# Reshaping a minibinder against a restriction endonuclease

The binder covers a mixed surface on a restriction endonuclease from Paeniglutamicibacter gangotriensis, where arginine-rich helices lie beside loops bearing aromatic and aliphatic side chains. The structures and binding changes described here are computed predictions, not measurements.

Target sequence: MMIDVMNLPDWKTSNAGTRIRAALWLASEIGEGGVFTKARLREAFPGVEQIDRRMRDLRKDDWVFSTYAQERSLAVDELRLVKIGGPVWEVGYRSTTTRTVSDRERRDTLARDNFACVFCGIGAGQTYSADPAHSGQLSVTWCGSAGPAGRYVTSCKLCRNPLDGADSSNDAFDAAARLDPAESQVLAQWIAAGYRTPQKLDKAWTLVRLLSKAQRDDLLHRLEPIT

Starting minibinder, 86 residues: GLEELLKYIDDVFEDIASDPGLTNPYDMFDFFIKSIHVFFREEGITDPEEQNRIIQIAMQAFKAFMKKEYKKEFTDEQLQQLNAQQ

The predicted pose of the binder on its target:
């Protein structure tokens, strides 16, 4: 949807609630791609103690903000308005809510999955900056194939979109053919289960991430074969 | 003051809990500690000893927050190590 900022209601004089006025301020004063600080938002709405929360609520209407978590060039007190979502100021606007995970469900899923992609194991403390083959970004999304009725799962960007660049069964069979026998047995177990099962190696890796560099170097040395 | 610090910390926790892109507990800690340093700058707190006292208070609040909201338990040693890597 293209938003005509020249025809927006005036955020200063609108009698709408503060969430709608915050959306109007973002659309007119910041614009898509614009960066703003939490301080600038608060200055625009003096005396509104929950203005930060009203802005965050816009995510439920498909508004997208980048924070330092996604965009390291931002300061931690900055946000980028990446996408203007639903036109919450329009009469008759209704949010689409068919499969929106609540903040509580997202947190519970992350806790259950130990902050790791359930498919590939990436994300547990080191994945946002280190793996050029994966985005390193975890999300909580609905997975209809997770168990008999489906459930929310924690997954990385690559595992959520497995067909990007890999769109034939030949690629899967070729990848499987390159495995050694032990790897092939594990893959067979995962296929039979319908998901990647936890391994002792995954737990060991999770614990290793908490070590200092010196401790990791020492452990690496101890794991080398004795000759 | 302490009241201002705790109010600031609660706002940062709301940022973390509502940000769908913060899905890694170590990124959450990084975001949190960097936010505490913004608090130092905004309040004019430059004394390293005072900064360290505030950081220790903040890390205990973070520990409690992560246990409550994410069932993620950090030890004091883990948080000290993560803070030292900043």
């Amino acid at each position: 949807m293209m938003i005509d900022v020249m025809n927006l209601p005036d955020w200063k004089t609108s009698n709408a609630g503060t969430r709608i006025r915050a959306a109007l301020w973002l659309a007119s004063e910041i614009g898509e791609g614009g960066v703003f600080t939490k301080a600038r938002l608060r200055e625009a709405f003096p005396g509104v103690e929950q203005i930060d929360r009203r802005m965050r609520d816009l995510r439920k209407d498909d508004w997208v903000f980048s924070t330092y978590a996604q965009e390291r060039s931002l300061a931690v007190d900055e946000l980028r308005l990446v996408k203007i979502g639903g036109p919450v100021w329009e009469v008759g606007y209704r949010s689409t809510t068919t499969r929106t995970v609540s903040d509580r469900e997202r947190r519970d899923t992350l806790a259950r999955d130990n902050f790791a992609c359930v498919f590939c194991g990436i994300g547990a403390g080191q994945t946002y900056s280190a793996d050029p083959a994966h985005s390193g970004q975890l999300s909580v999304t609905w997975c209809g194939s997770a168990g008999p009725a489906g459930r929310y799962v924690t997954s990385c960007k690559l595992c959520r979109n497995p067909l990007d660049g890999a769109d034939s069964s030949n690629d899967a069979f070729d990848a499987a053919a390159r495995l050694d026998p032990a790897e092939s047995q594990v893959l067979a177990q995962w296929i039979a289960a319908g998901y990647r099962t936890p391994q002792k190696l995954d737990k060991a890796w999770t614990l290793v991430r908490l070590l200092s560099k010196a401790q990791r170097d020492d452990l690496l040395h101890r794991l080398e074969p004795i000759t | 003051g302490l009241e201002e610090l705790l109010k600031y910390i609660d706002d940062v926790f709301e940022d973390i809990a509502s940000d769908p892109g913060l899905t890694n507990p170590y990124d959450m800690f990084d975001f949190f500690i960097k936010s505490i340093h913004v608090f130092f700058r905004e309040e004019g707190i430059t004394d390293p000893e005072e900064q360290n006292r505030i950081i220790q208070i903040a890390m205990q609040a973070f520990k409690a927050f992560m246990k409550k909201e994410y069932k993620k338990e950090f030890t004091d040693e883990q948080l000290q190590q993560l803070n030292a890597q900043q």

Each design is made from, and compared with, the best so far, called the baseline.

## Asp19→Asn

With Asp19→Asn, the binder's predicted hold on the target is much looser. Asp19, in the loop after helix 1, hydrogen-bonds to target Thr67 and Gln70, whereas the variant cannot be placed reliably. Asparagine is similar in size but neutral, suggesting that the charge matters.

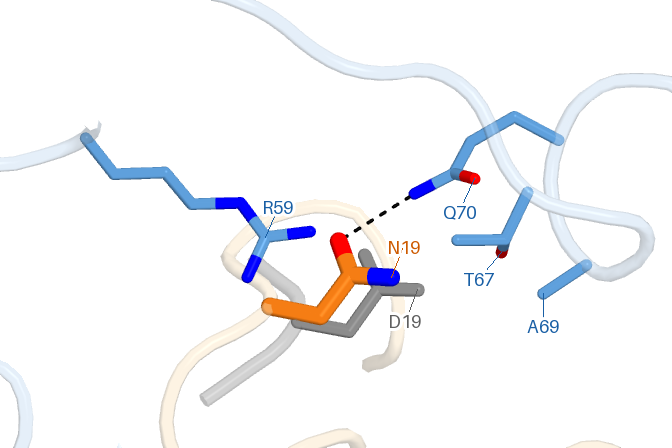
Asp19→Asn, with the old side chain gray, the new one orange, and target Arg59, Thr67, Ala69 and Gln70 blue. These views use one predicted model apiece and draw its polar contacts as dashes; the text goes by what most predictions agree on, which may be fewer bonds.

## Phe31→Met and Tyr70→Asp

For Phe31→Met with Tyr70→Asp, the computed verdict is a large loss. Phe31 in helix 2 rests against target Tyr68 and Val76, and Tyr70 in helix 3 against target Arg107 and Phe115. No dependable complex emerges. Lost aromatic packing is a plausible cause, but neither replacement can be singled out.

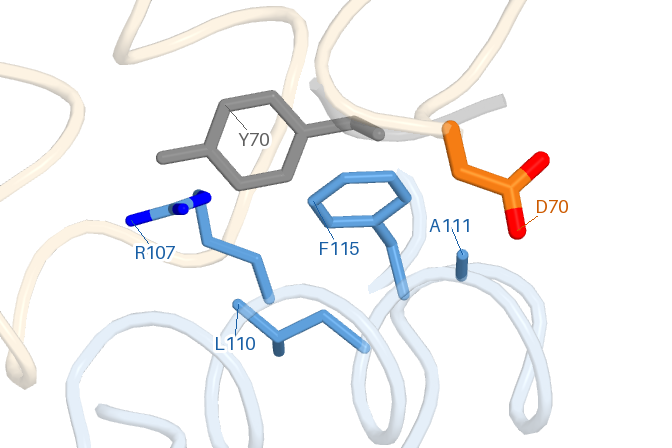
Tyr70→Asp, overlaid on the earlier pose, with target Arg107, Leu110, Ala111 and Phe115.

## Ser18→Arg

The Ser18→Arg design is predicted to bind worse than the baseline. This helix 1 position keeps its backbone hydrogen bond to target Arg59, while arginine adds contacts with target Asp103 and Arg53. Repulsion from Arg53 may contribute, as may the loss of salt bridges from binder Asp11 and Glu14.

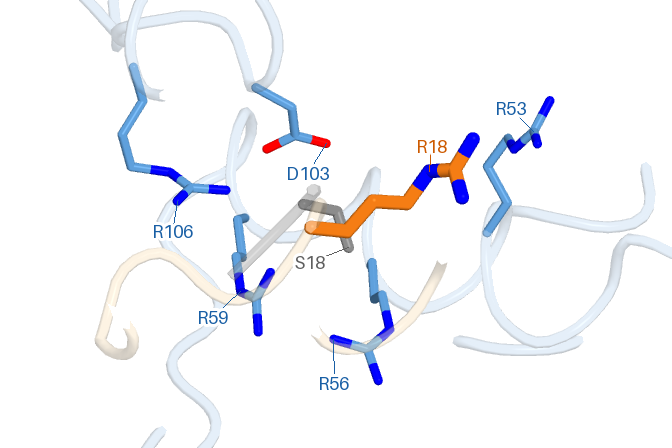
Ser18→Arg with target Arg53, Arg56, Arg59, Asp103 and Arg106.

## Tyr70→Trp

Tyr70→Trp tightens the modelled hold and becomes the baseline. Tryptophan keeps tyrosine's contacts with target Arg107 and Phe115 and reaches Leu110, while the backbones of binder Ile16 and Leu22 gain hydrogen bonds to target Arg106. The broader ring probably covers this patch more fully.

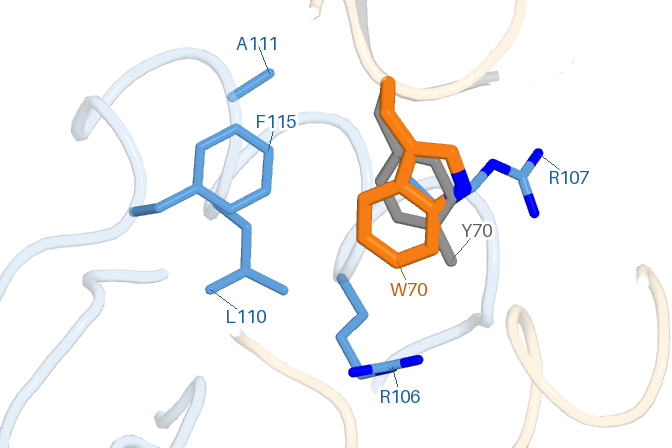
Tyr70→Trp with target Arg107, Leu110 and Phe115.

## Asn24→Ser and Glu69→Asn

Pairing Asn24→Ser with Glu69→Asn gives a large predicted loss. Loop position 24 loses contact with target Ala124, and position 69 in helix 3 gives up its salt bridge to target Arg107. The binder shifts, shedding backbone hydrogen bonds to target Arg106. Either replacement could be responsible.

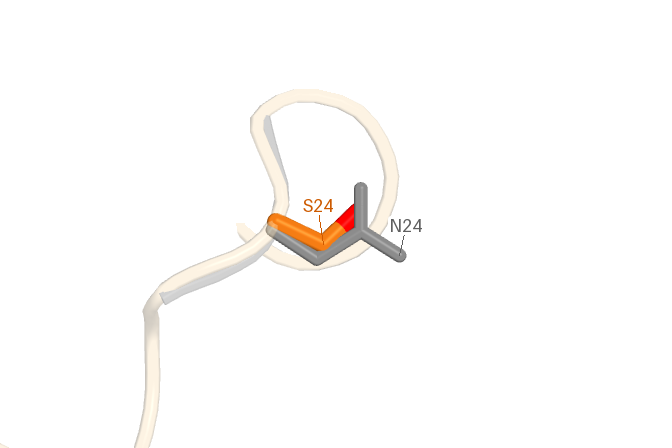
Asn24→Ser, with the earlier binder overlaid on the variant's pose.

## Leu22→Phe

The Leu22→Phe design is expected to bind about as well as the baseline, which stays unchanged. Both loop residues lie against target Ala69 and hydrogen-bond through the backbone to target Arg106, so the ring finds no new partner.

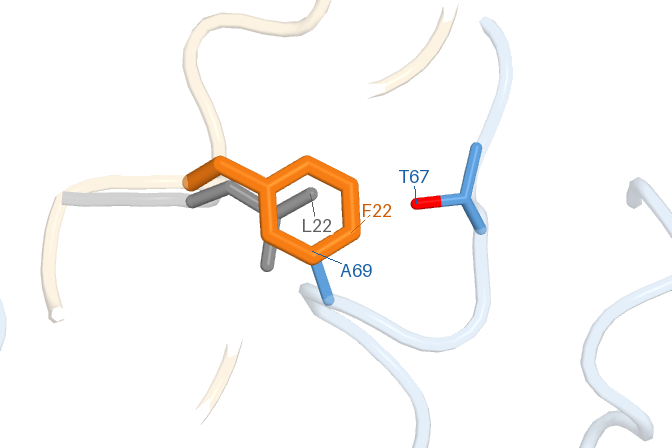
Leu22→Phe with target Thr67 and Ala69.

## Gly21→Asn and Asp30→Lys

Together, Gly21→Asn and Asp30→Lys greatly loosen the predicted hold. Asn21 presses against target Ala69 and Gln70, which glycine only grazes, and binder Asp19 loses its hydrogen bond to Gln70. In helix 2, Lys30 forfeits aspartate's hydrogen bond to target Tyr68. Loop crowding, charge reversal or both may be responsible.

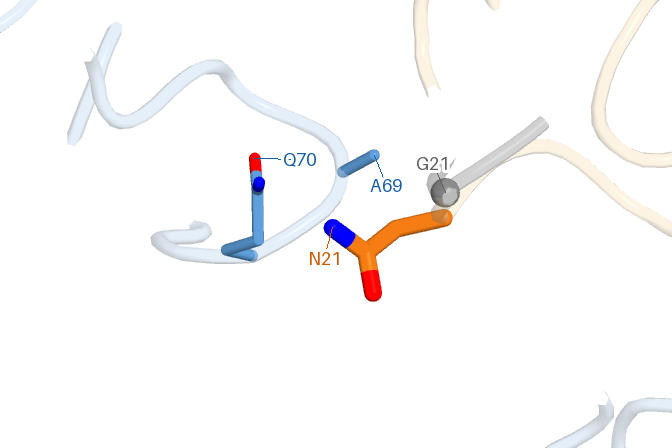
Gly21→Asn with target Ala69 and Gln70.

## Ser18→Asp and Trp70→Tyr

For Ser18→Asp with Trp70→Tyr, the modelled verdict is a large loss. Asp18 gains a salt bridge to target Arg56 but sits near the like-charged target Asp103, while Tyr70 loses touch with target Leu110. Undoing the earlier gain probably contributes, leaving Asp18's share uncertain.

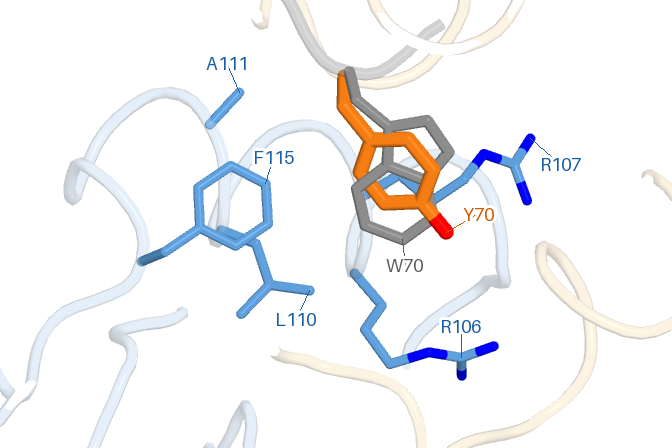
Trp70→Tyr with target Arg107, Leu110 and Phe115.

## Lys72→Phe

Lys72→Phe makes a better predicted binder than the baseline and is carried forward. In the loop after helix 3, lysine only brushes target Phe115 and Thr206. Phenylalanine settles against Phe115, apparently extending the nonpolar cluster formed there by binder Pro25 and Trp70.

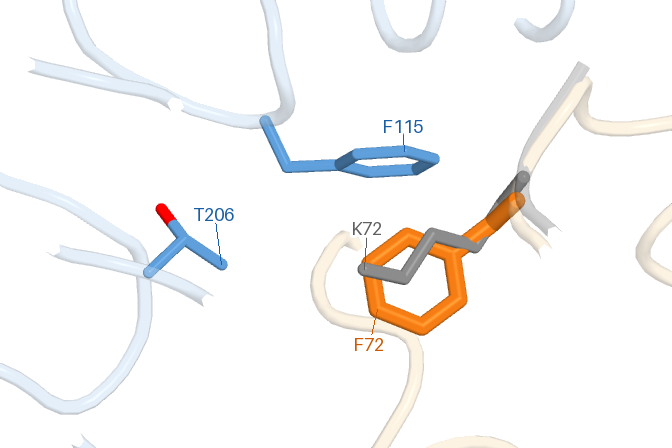
Lys72→Phe with target Phe115 and Thr206.

## Asn24→Gln and Ser35→Thr

Asn24→Gln and Ser35→Thr leave the computed hold about the same and are not kept. Gln24 retains the hydrogen bond to target Ala124's backbone and adds one to Phe115's, while Thr35 in helix 2 meets target Val76 more fully. These gains may be offset as binder Asp27 and Phe31 lose contact with target Arg72 and Tyr68, respectively.

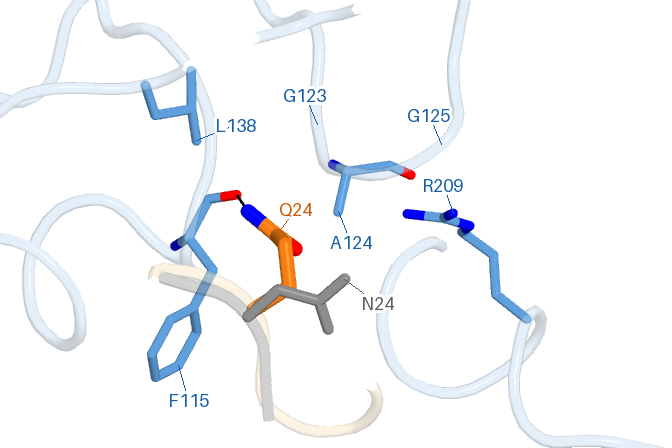
Asn24→Gln with target Phe115, Ala124 and Leu138.

## Gln78→Met

For Gln78→Met, the predicted verdict is neutral, and the baseline stands. Both side chains lean from helix 4 onto target Leu210, so greater hydrophobicity seems to add little here.

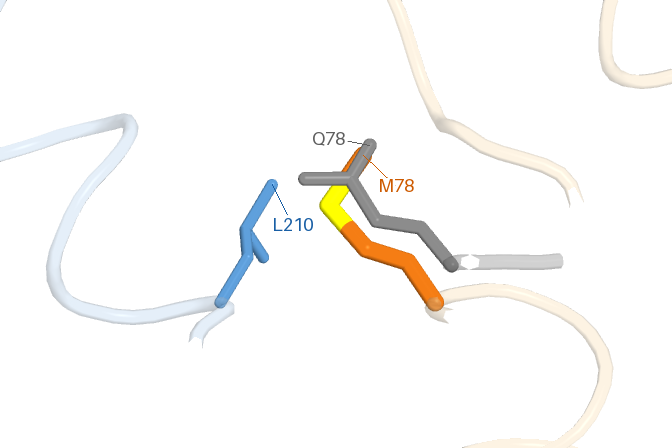
Gln78→Met with target Leu210.

## Pro25→Ile and Glu42→Trp

The design combining Pro25→Ile and Glu42→Trp, both in helix 2, is predicted to bind worse than the baseline. Ile25 still contacts target Phe115, but binder Phe72 no longer does. Trp42 replaces an unfavorable charge pairing with packing against target Asp77, yet sacrifices a salt bridge to target Arg42. Either loss could matter.

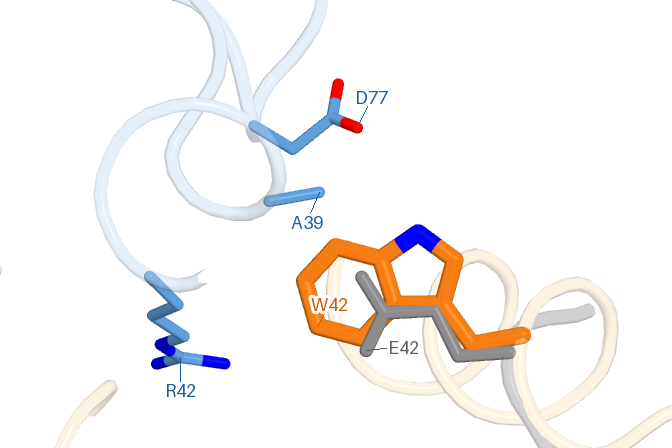
Glu42→Trp with target Ala39, Arg42 and Asp77.

## Trp70→Phe

Trp70→Phe loosens the modelled hold. Phenylalanine touches the same target residues, Arg107, Leu110 and Phe115, so the contacts do not explain the result. Ring area may matter more than simply reaching Leu110.

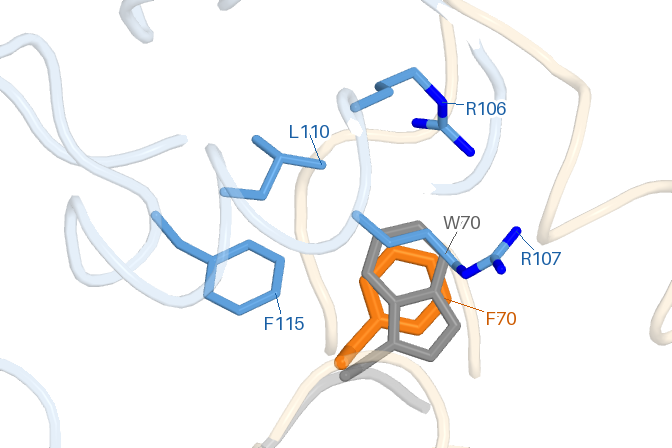
Trp70→Phe with target Arg106, Arg107, Leu110 and Phe115.

## Asp11→Asn and Leu22→Phe

Asp11→Asn with Leu22→Phe gives a computed gain, and both enter the baseline. In helix 1, Asp11 forms salt bridges with target Lys38 and Arg56 but lies near the negative target Asp52. Neutral Asn11 instead hydrogen-bonds to Asp52 and Arg56. Phe22 stays against target Ala69 but loses the backbone bond to target Arg106.

Because Leu22→Phe alone is neutral on an earlier baseline, relief of repulsion at position 11 is the likelier explanation, although this design does not isolate it.

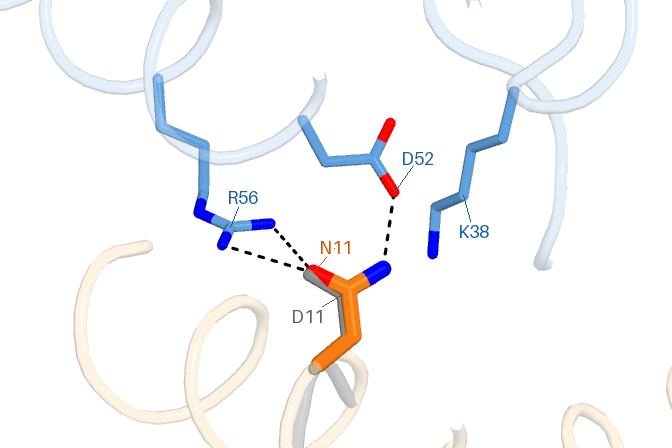
Asp11→Asn with target Lys38, Asp52 and Arg56.

## Trp70→Phe alongside Asn11 and Phe22

In this setting, Trp70→Phe again makes a worse predicted binder than the baseline. Both rings contact target Arg107 and Phe115, and the variant even adds backbone hydrogen bonds elsewhere. The contacts offer no explanation, but the repeated result supports a preference for the larger ring.

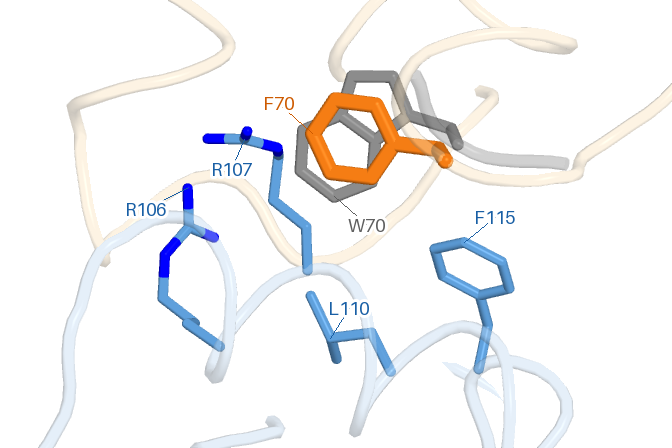
Trp70→Phe with target Arg106, Arg107, Leu110 and Phe115.

## Gln81→Tyr

With Gln81→Tyr, the expected hold is neither appreciably tighter nor looser, and the baseline stands. Gln81 in helix 4 has no consistent partner, and tyrosine merely skims target Leu210 and Ser212, suggesting a peripheral position.

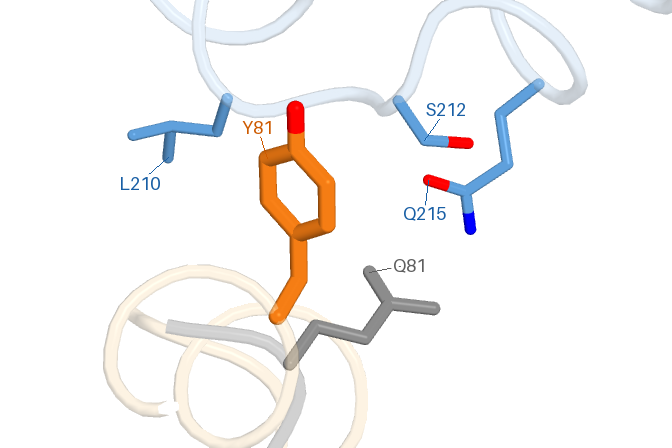
Gln81→Tyr with target Leu210, Ser212 and Gln215.

## Asp19→Glu

For Asp19→Glu, the predicted verdict is a large loss. Glutamate gains salt bridges to target Arg56 and Arg59 but loses the hydrogen bond to Thr67, and binder Asn11 parts from target Asp52 and Arg56. The longer side chain appears to disrupt a polar network despite preserving the charge.

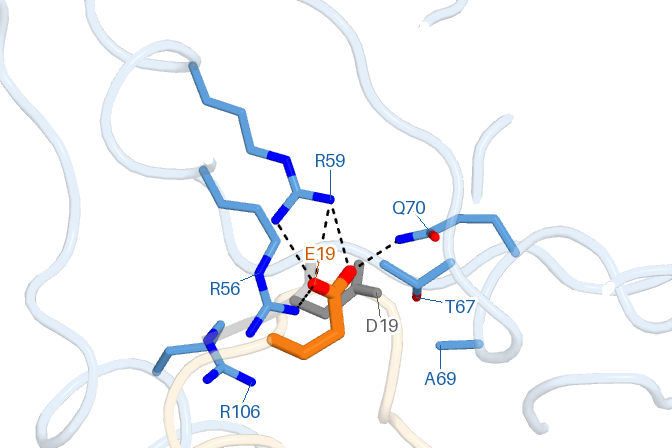
Asp19→Glu with target Arg56, Arg59, Thr67 and Gln70.

## Asp11→Asn, Leu22→Phe, Tyr70→Trp and Lys72→Phe together

The best design carries these four replacements and is predicted to bind far better than the start, with a confidently modelled interface.

Final sequence: GLEELLKYIDNVFEDIASDPGFTNPYDMFDFFIKSIHVFFREEGITDPEEQNRIIQIAMQAFKAFMKKEWKFEFTDEQLQQLNAQQ

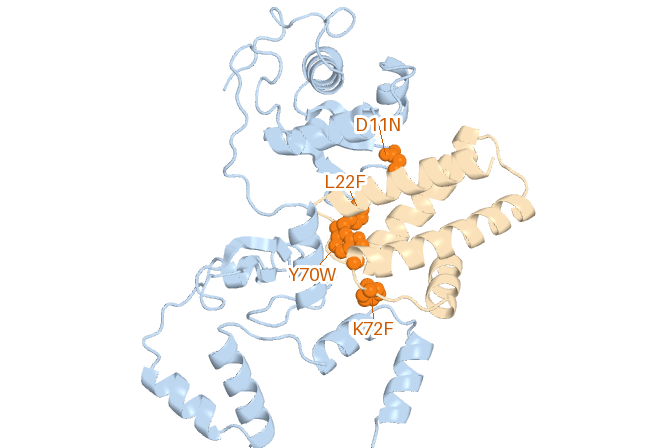
The final complex, with the target pale blue, the binder pale orange and the replaced side chains as orange spheres.

On this target, the predictions favor aromatic packing around its Phe115: tryptophan at binder position 70, which also lies against target Arg107, and phenylalanine at 72. On the polar surface, they favor a short, charged aspartate at binder position 19 and probably a neutral amide at 11, beside target Asp52. Binder positions 22, 78 and 81 tolerate the alternatives tried.

The predictions also favor retaining binder Asp30 and Phe31 against target Tyr68, and binder Glu42 and Glu69 opposite target arginines, though this evidence comes only from paired replacements. They disfavor smaller rings at 70, arginine at 18, and neutralizing or lengthening Asp19. A new contact is best judged together with the existing ones it displaces.